# Mutating a helical minibinder against a bacterial DUF1810 protein

The surface that this 83-residue minibinder covered on its target, a bacterial DUF1810 domain-containing protein, was mostly helical. Small and aliphatic residues made up much of it, with an acidic side chain on an adjoining loop. All structures and binding outcomes described here came from computation, and none from experiment.

Target sequence: MRSDGFDLERFVSAQADSYQRVLAELTGGKKQSHWMWYIFPQIAGLGRSDMAQRYAIQSLAEAVAYRQHPILGPRLLTCCGLVVAVEGKTALEILGSGIDVQKFQSSMTLFALTADGESVFSAALDNYFAGEADTQTLVLLRK

Starting binder sequence: QPPSAFEQLAQAFERLAQRLEQAPNAEEAEELMAAFEDEALELFRQLSPEEQTQMKLYFAQHFAARKEMREFFKRIIREHKQQ

In the starting model, binder helix 3 placed T53 against target T27, F59 against A85, A60 against G81 and L82, and Q61 against T78. In the following binder loop, A64 rested on target G81, and A65 on S119 and V120. From binder helix 4, R70 met target V84, while K74 hydrogen-bonded to the V84 backbone and lay against A85 and E87. Binder I77, R78 and K81 gathered around target E87, the latter two forming salt bridges.

Each mutant was made from, and compared with, the parent sequence, meaning the best design at that point.

## S4E

S4E put a glutamate in the binder's N-terminal loop, and predicted affinity was lower. Neither side chain made steady contact with the target, so the contacts did not explain the loss. S4 was retained.

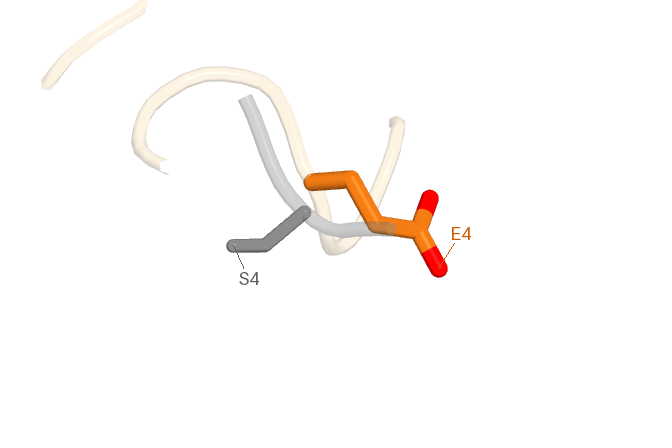
Binder mutation S4E, with the old side chain in gray and the new in orange; target residues, blue in close-ups, are too distant to be drawn here. The close-ups each come from a single predicted structure, whose polar contacts are dashed; a bond that most other predictions lack is treated as absent in the text.

## A65R

With A65R, in the loop between binder helices 3 and 4, computed binding went down sharply. Arginine lay against target S119 and V120, just as alanine had. Its length and charge were probably hard to accommodate where a methyl group had sufficed, and A65 stayed.

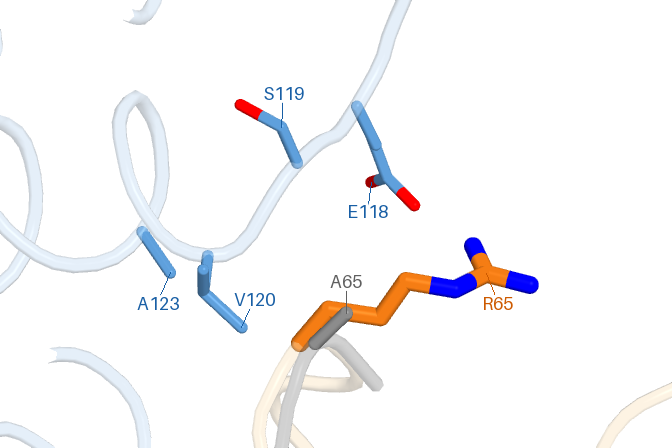
Binder mutation A65R beside target E118, S119, V120 and A123.

## F73M

The modelled interaction got much weaker with F73M in binder helix 4. Phenylalanine had only grazed target A85, and methionine made no steady contact. Elsewhere, binder K56 came against target T27, and binder L57 against L23 and L82, without offsetting the loss. The ring may have helped position the binder's own helices, and it was kept.

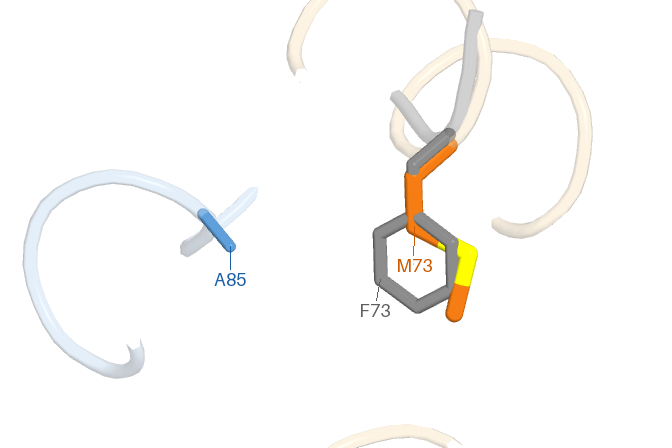
Binder mutation F73M near target A85.

## F73L

F73L placed leucine at the same position, and predicted affinity was far lower. The light contact with target A85 gave way to a complex that could not be modelled with confidence. Since methionine and leucine are both hydrophobic, the size or flat shape of phenylalanine seemed to matter. F73 remained.

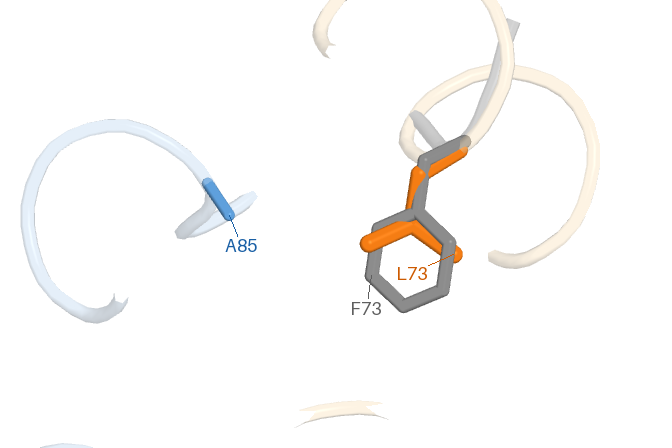
Binder mutation F73L with target A85.

## P24R+A34K

This mutant combined P24R in a binder loop with A34K in helix 2, and computed binding went up. Neither position had a steady target contact before or after. Added positive charge or a change in the binder's fold might have helped, but the contacts offered no explanation, and neither mutation was tested alone. Both entered the parent sequence.

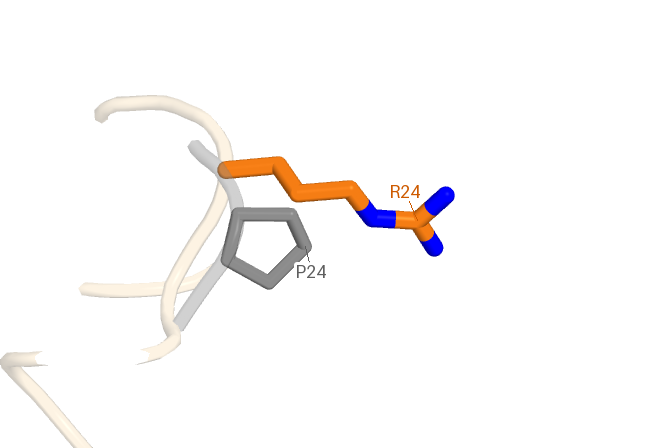
Binder mutation P24R, with no target residue close enough to draw.

## Q61N+K74A

Predicted affinity was much lower for Q61N+K74A, which shortened side chains in binder helices 3 and 4. Binder Q61 had rested on target T78, while K74 had hydrogen-bonded to the backbone of target V84 and touched A85 and E87. The mutant had no reliable placement on the target. Either mutation, or both, could have been responsible, and neither was kept.

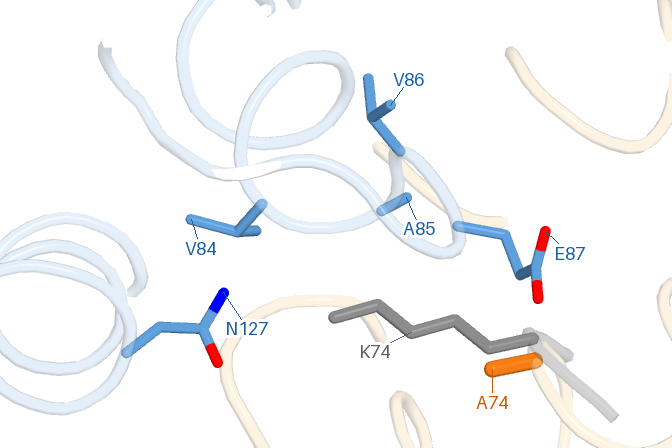
Binder mutation K74A with target V84, A85, V86, E87 and N127.

## A64L

A64L enlarged a residue in the loop after binder helix 3, and the modelled interaction became far weaker. Alanine had sat against target G81, whereas the leucine mutant could not be positioned confidently. Glycine has no side chain and lets a partner approach the helix backbone closely, which probably left too little room for leucine. A64 was retained.

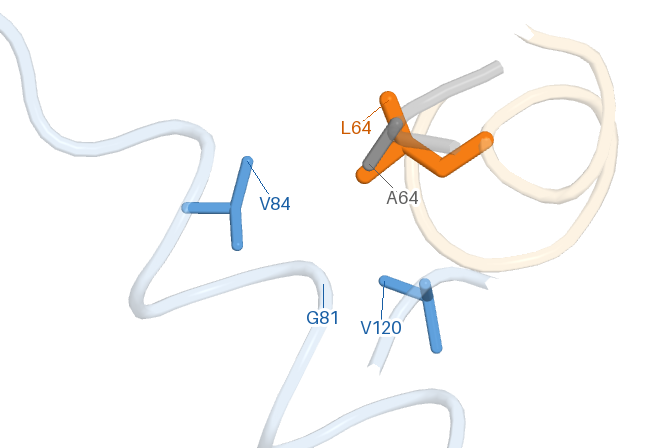
Binder mutation A64L among target G81, V84 and V120.

## A60V

Computed binding dropped steeply with A60V in binder helix 3. Valine kept alanine's contacts with target G81 and L82 and added T78, but binder F59, Q61 and A64 lost their packing against target A85, T78 and G81, respectively. Meanwhile, binder K67 reached target E118, and binder R70 formed a salt bridge with E118 and touched V120. The branched side chain seemed to have pushed the binder into a poorer fit, so A60 stayed.

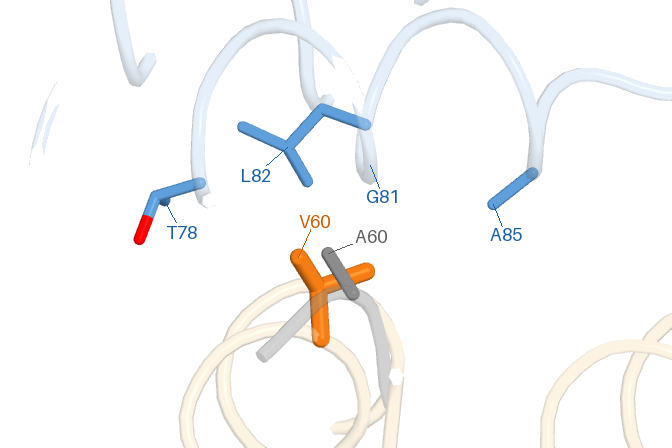
Binder mutation A60V facing target T78, G81, L82 and A85.

## H80F

With H80F in binder helix 4, predicted affinity was higher. Neither histidine nor phenylalanine touched the target steadily, leaving the gain unexplained by direct contacts. The more hydrophobic ring may have improved packing within the binder. H80F joined P24R+A34K in the parent sequence.

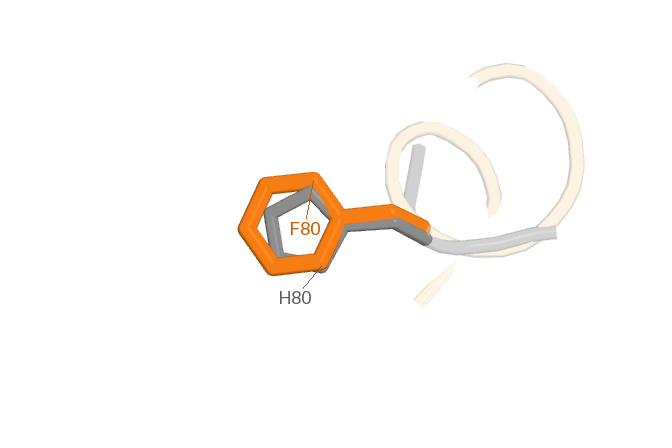
Binder mutation H80F, with no target residue near enough to be shown.

## F59Y+R78M

F59Y+R78M added a hydroxyl in binder helix 3 and removed a charge from helix 4, and the modelled interaction got much weaker. Where F59 had packed against target A85, tyrosine only brushed G81 and A85. Methionine scarcely reached target E87 and could not replace arginine's salt bridge.

Binder A60 and A64 also lost their packing against target G81, as did Q61 against T78. Binder K67 met target E118, and R70 gained a salt bridge to E118 and contact with V120. This resembled the shift seen with A60V, though it could not be assigned to either mutation alone. Both were discarded.

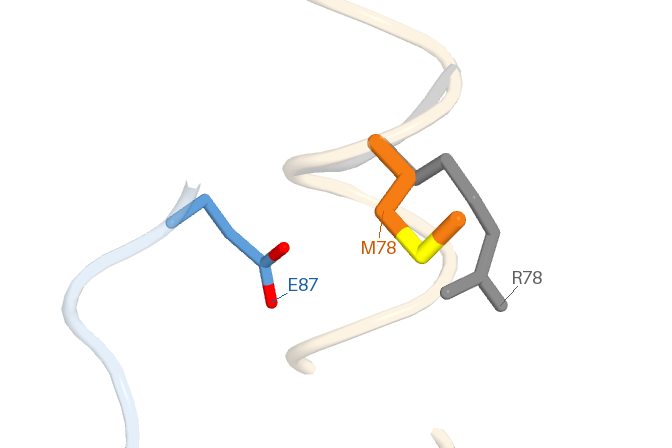
Binder mutation R78M near target E87, with the old binder laid onto the new pose.

## K56R

Computed binding went down when K56R exchanged one basic residue for another in binder helix 3. In the parent sequence, lysine lay against target T27 and hydrogen-bonded to its backbone. Arginine kept the packing but lost the bond, perhaps because its broader tip fitted that geometry poorly. A gained contact between binder A65 and target S119 did not compensate, and K56 stayed.

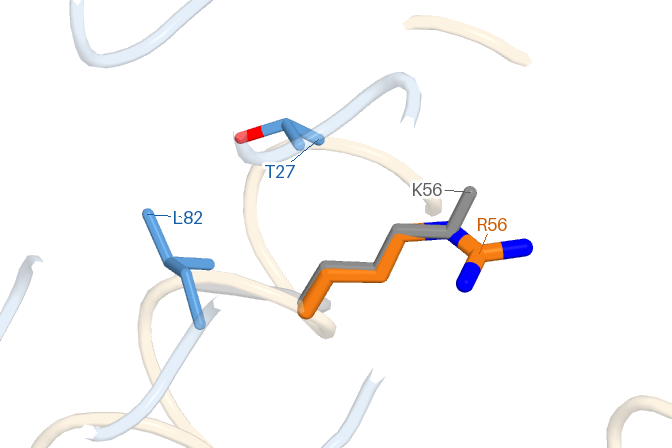
Binder mutation K56R beside target T27 and L82.

## Q61E

Q61E turned an amide in binder helix 3 into a carboxylate, and predicted affinity was far lower. Both side chains rested on target T78, so the contacts alone did not account for the difference. With shape nearly unchanged, a plausible cause was the cost of partly burying a negative charge. Q61 was retained.

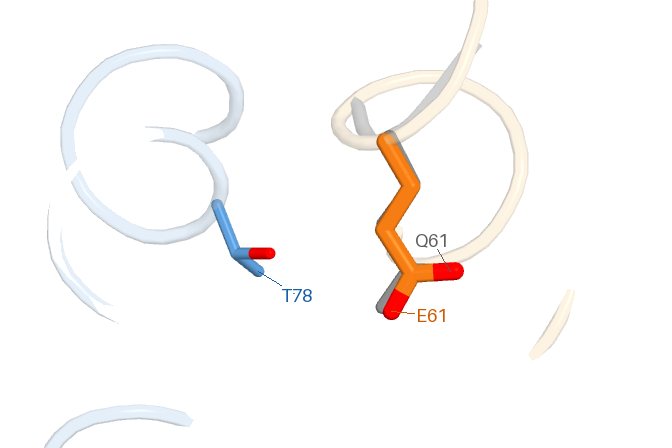
Binder mutation Q61E next to target T78.

## L57I

The modelled interaction got stronger with L57I in binder helix 3. Leucine had only skimmed target L23, T78 and L82, whereas isoleucine settled against T27. Moving the branch closer to the backbone apparently exchanged loose contacts for a better fit without adding bulk. L57I was carried forward with P24R+A34K+H80F.

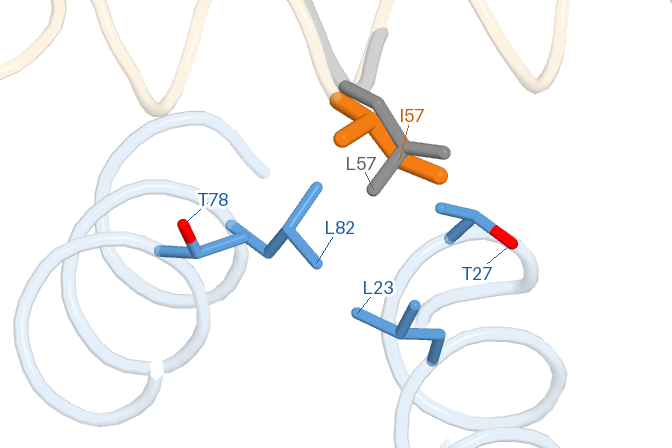
Binder mutation L57I with target L23, T27, T78 and L82.

## F59M

F59M replaced a ring in binder helix 3 with a flexible chain, and computed binding fell sharply. The contact with target A85 disappeared. Binder K56 also lost its hydrogen bond to target T27, A64 moved from target G81 to L77, and A65 left V120. New contacts joined binder A60 to target T78 and binder K67 to target E118. The ring had probably helped seat the wider interface, and F59 was kept.

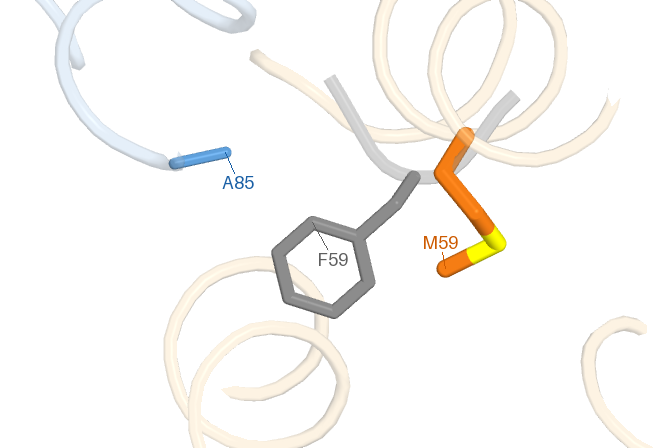
Binder mutation F59M near target A85.

## F59L

For F59L, at the same binder position, predicted affinity was much lower. Leucine did not maintain the packing against target A85, and binder F73, which also rested on A85 in this parent sequence, lost that contact too. Together with F59M, this suggested that an aliphatic chain could not supply the ring's reach and flat face. F59 remained.

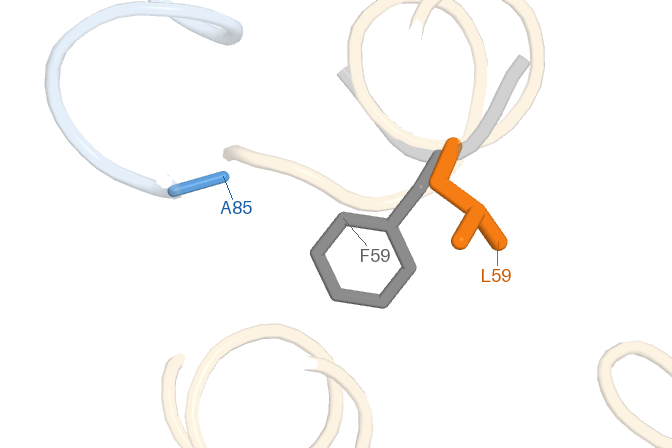
Binder mutation F59L with target A85.

## A60L

A60L put leucine into binder helix 3, and the modelled interaction became far weaker. Alanine had fitted against target G81 and L82, but no dependable bound arrangement emerged for the mutant. As with valine, crowding against the target helix was the likely cause. The parent sequence kept A60.

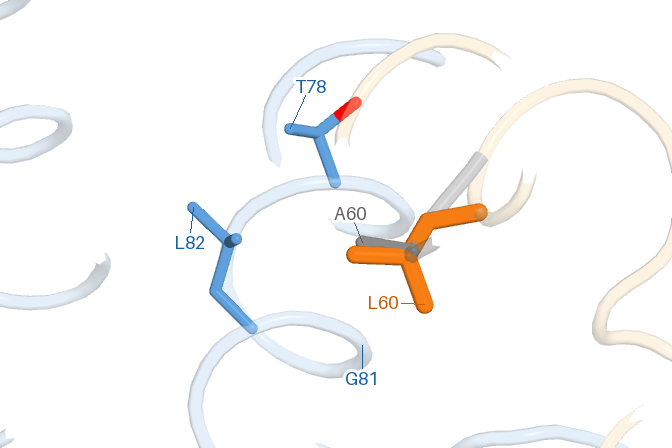
Binder mutation A60L facing target T78, G81 and L82.

## Q61A

Trimming binder helix 3 with Q61A sent computed binding down a long way. In this parent sequence, glutamine both lay against target T78 and hydrogen-bonded to it, while alanine hardly reached it. Taken with Q61E, the result pointed to a need for a long, neutral, polar side chain. Q61 stayed.

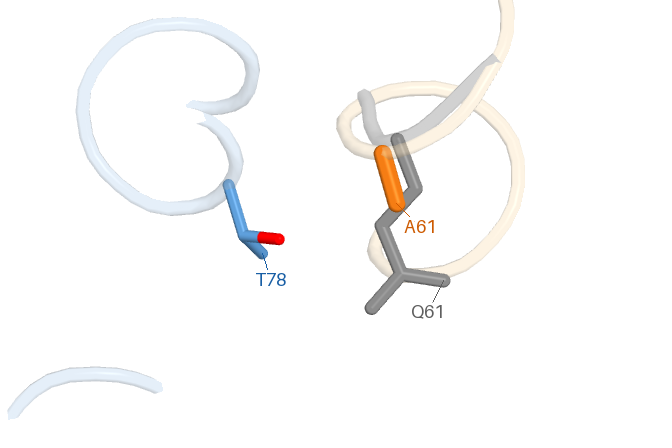
Binder mutation Q61A next to target T78.

## A64W+K74W

A64W+K74W introduced tryptophans into the binder's interface loop and helix 4, and predicted affinity was far lower. Binder A64 had touched target G81, and K74 had bonded to the backbone of target V84 while lying along A85 and E87. The mutant's position on the target was uncertain. Crowding at binder position 64 would agree with A64L, but the two effects were not separated. Neither mutation was kept.

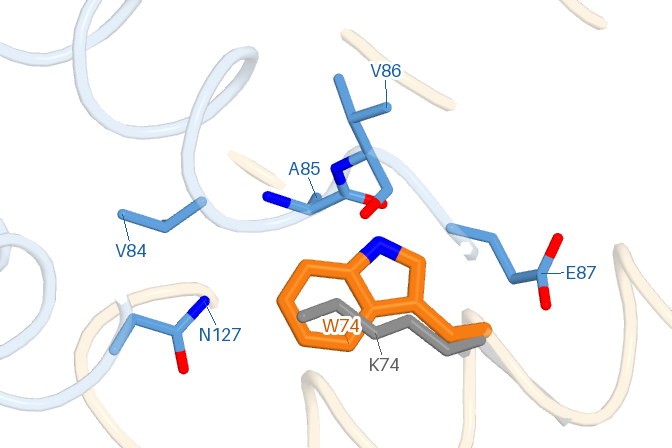
Binder mutation K74W with target V84, A85, V86, E87 and N127, the mutant laid onto the earlier design's pose.

## K74L

With K74L in binder helix 4, the modelled interaction got weaker. Leucine preserved the packing against target A85 and E87, and binder I57 gained contact with target L82, but the hydrogen bond to the V84 backbone was gone. Leucine apparently stood in for lysine's hydrocarbon stem but not for its amino group. K74 was retained.

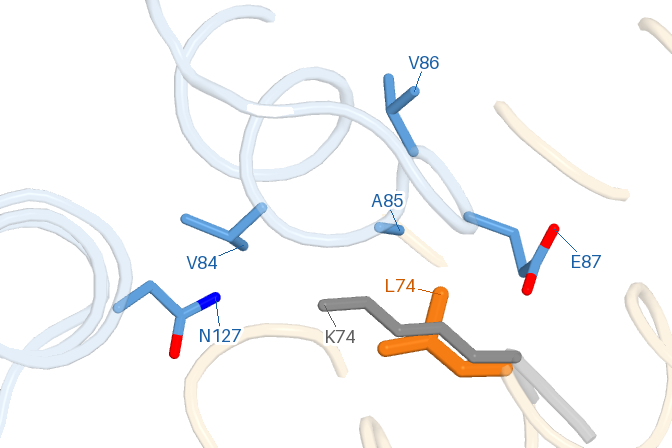
Binder mutation K74L with target V84, A85, V86, E87 and N127.

## The final design: P24R+A34K+L57I+H80F

The best design overall carried P24R+A34K+L57I+H80F. Its predicted affinity was far higher than that of the starting binder, and its interface was modelled with confidence. Of the mutated residues, only I57 made steady contact with the target.

Final binder sequence: QPPSAFEQLAQAFERLAQRLEQARNAEEAEELMKAFEDEALELFRQLSPEEQTQMKIYFAQHFAARKEMREFFKRIIREFKQQ

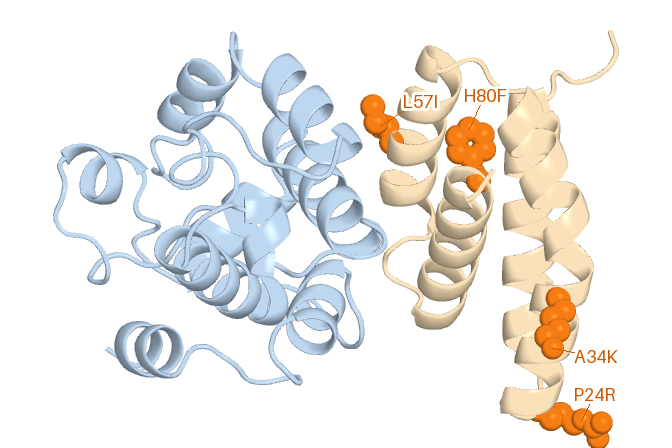
The whole final complex, with the target in pale blue, the binder in pale orange and the side chains changed by P24R+A34K+L57I+H80F as orange spheres.

## What this target wants from a binder

The predictions favored small side chains where the binder approached most closely: alanine at binder positions 60 and 64 over target G81, and at 65 beside target S119 and V120. Over target A85, they favored phenylalanine at binder positions 59 and 73, where neither leucine nor methionine could substitute. Near target T27, isoleucine was preferred to leucine at binder position 57, alongside T53.

Around this packing, the models favored specific hydrogen-bonding groups: binder K56 for the backbone of target T27, Q61 for T78, and K74 for the V84 backbone. Binder R70 lay against target V84, I77 against E87, and R78 and K81 formed salt bridges with E87. These last residues and T53 were never mutated alone, so their individual importance remained unknown. Away from the interface, P24R+A34K and H80F raised predicted affinity for reasons the contacts did not reveal.

The predictions argued against extra bulk at binder positions 60, 64 and 65, losing the rings at 59 and 73, an acidic or truncated side chain at 61, and replacements for K56 or K74 that gave up the backbone hydrogen bonds. New contacts with target E118 appeared only in mutants that lost packing on G81 and had much lower computed binding, so the models favored keeping the close fit over that glycine.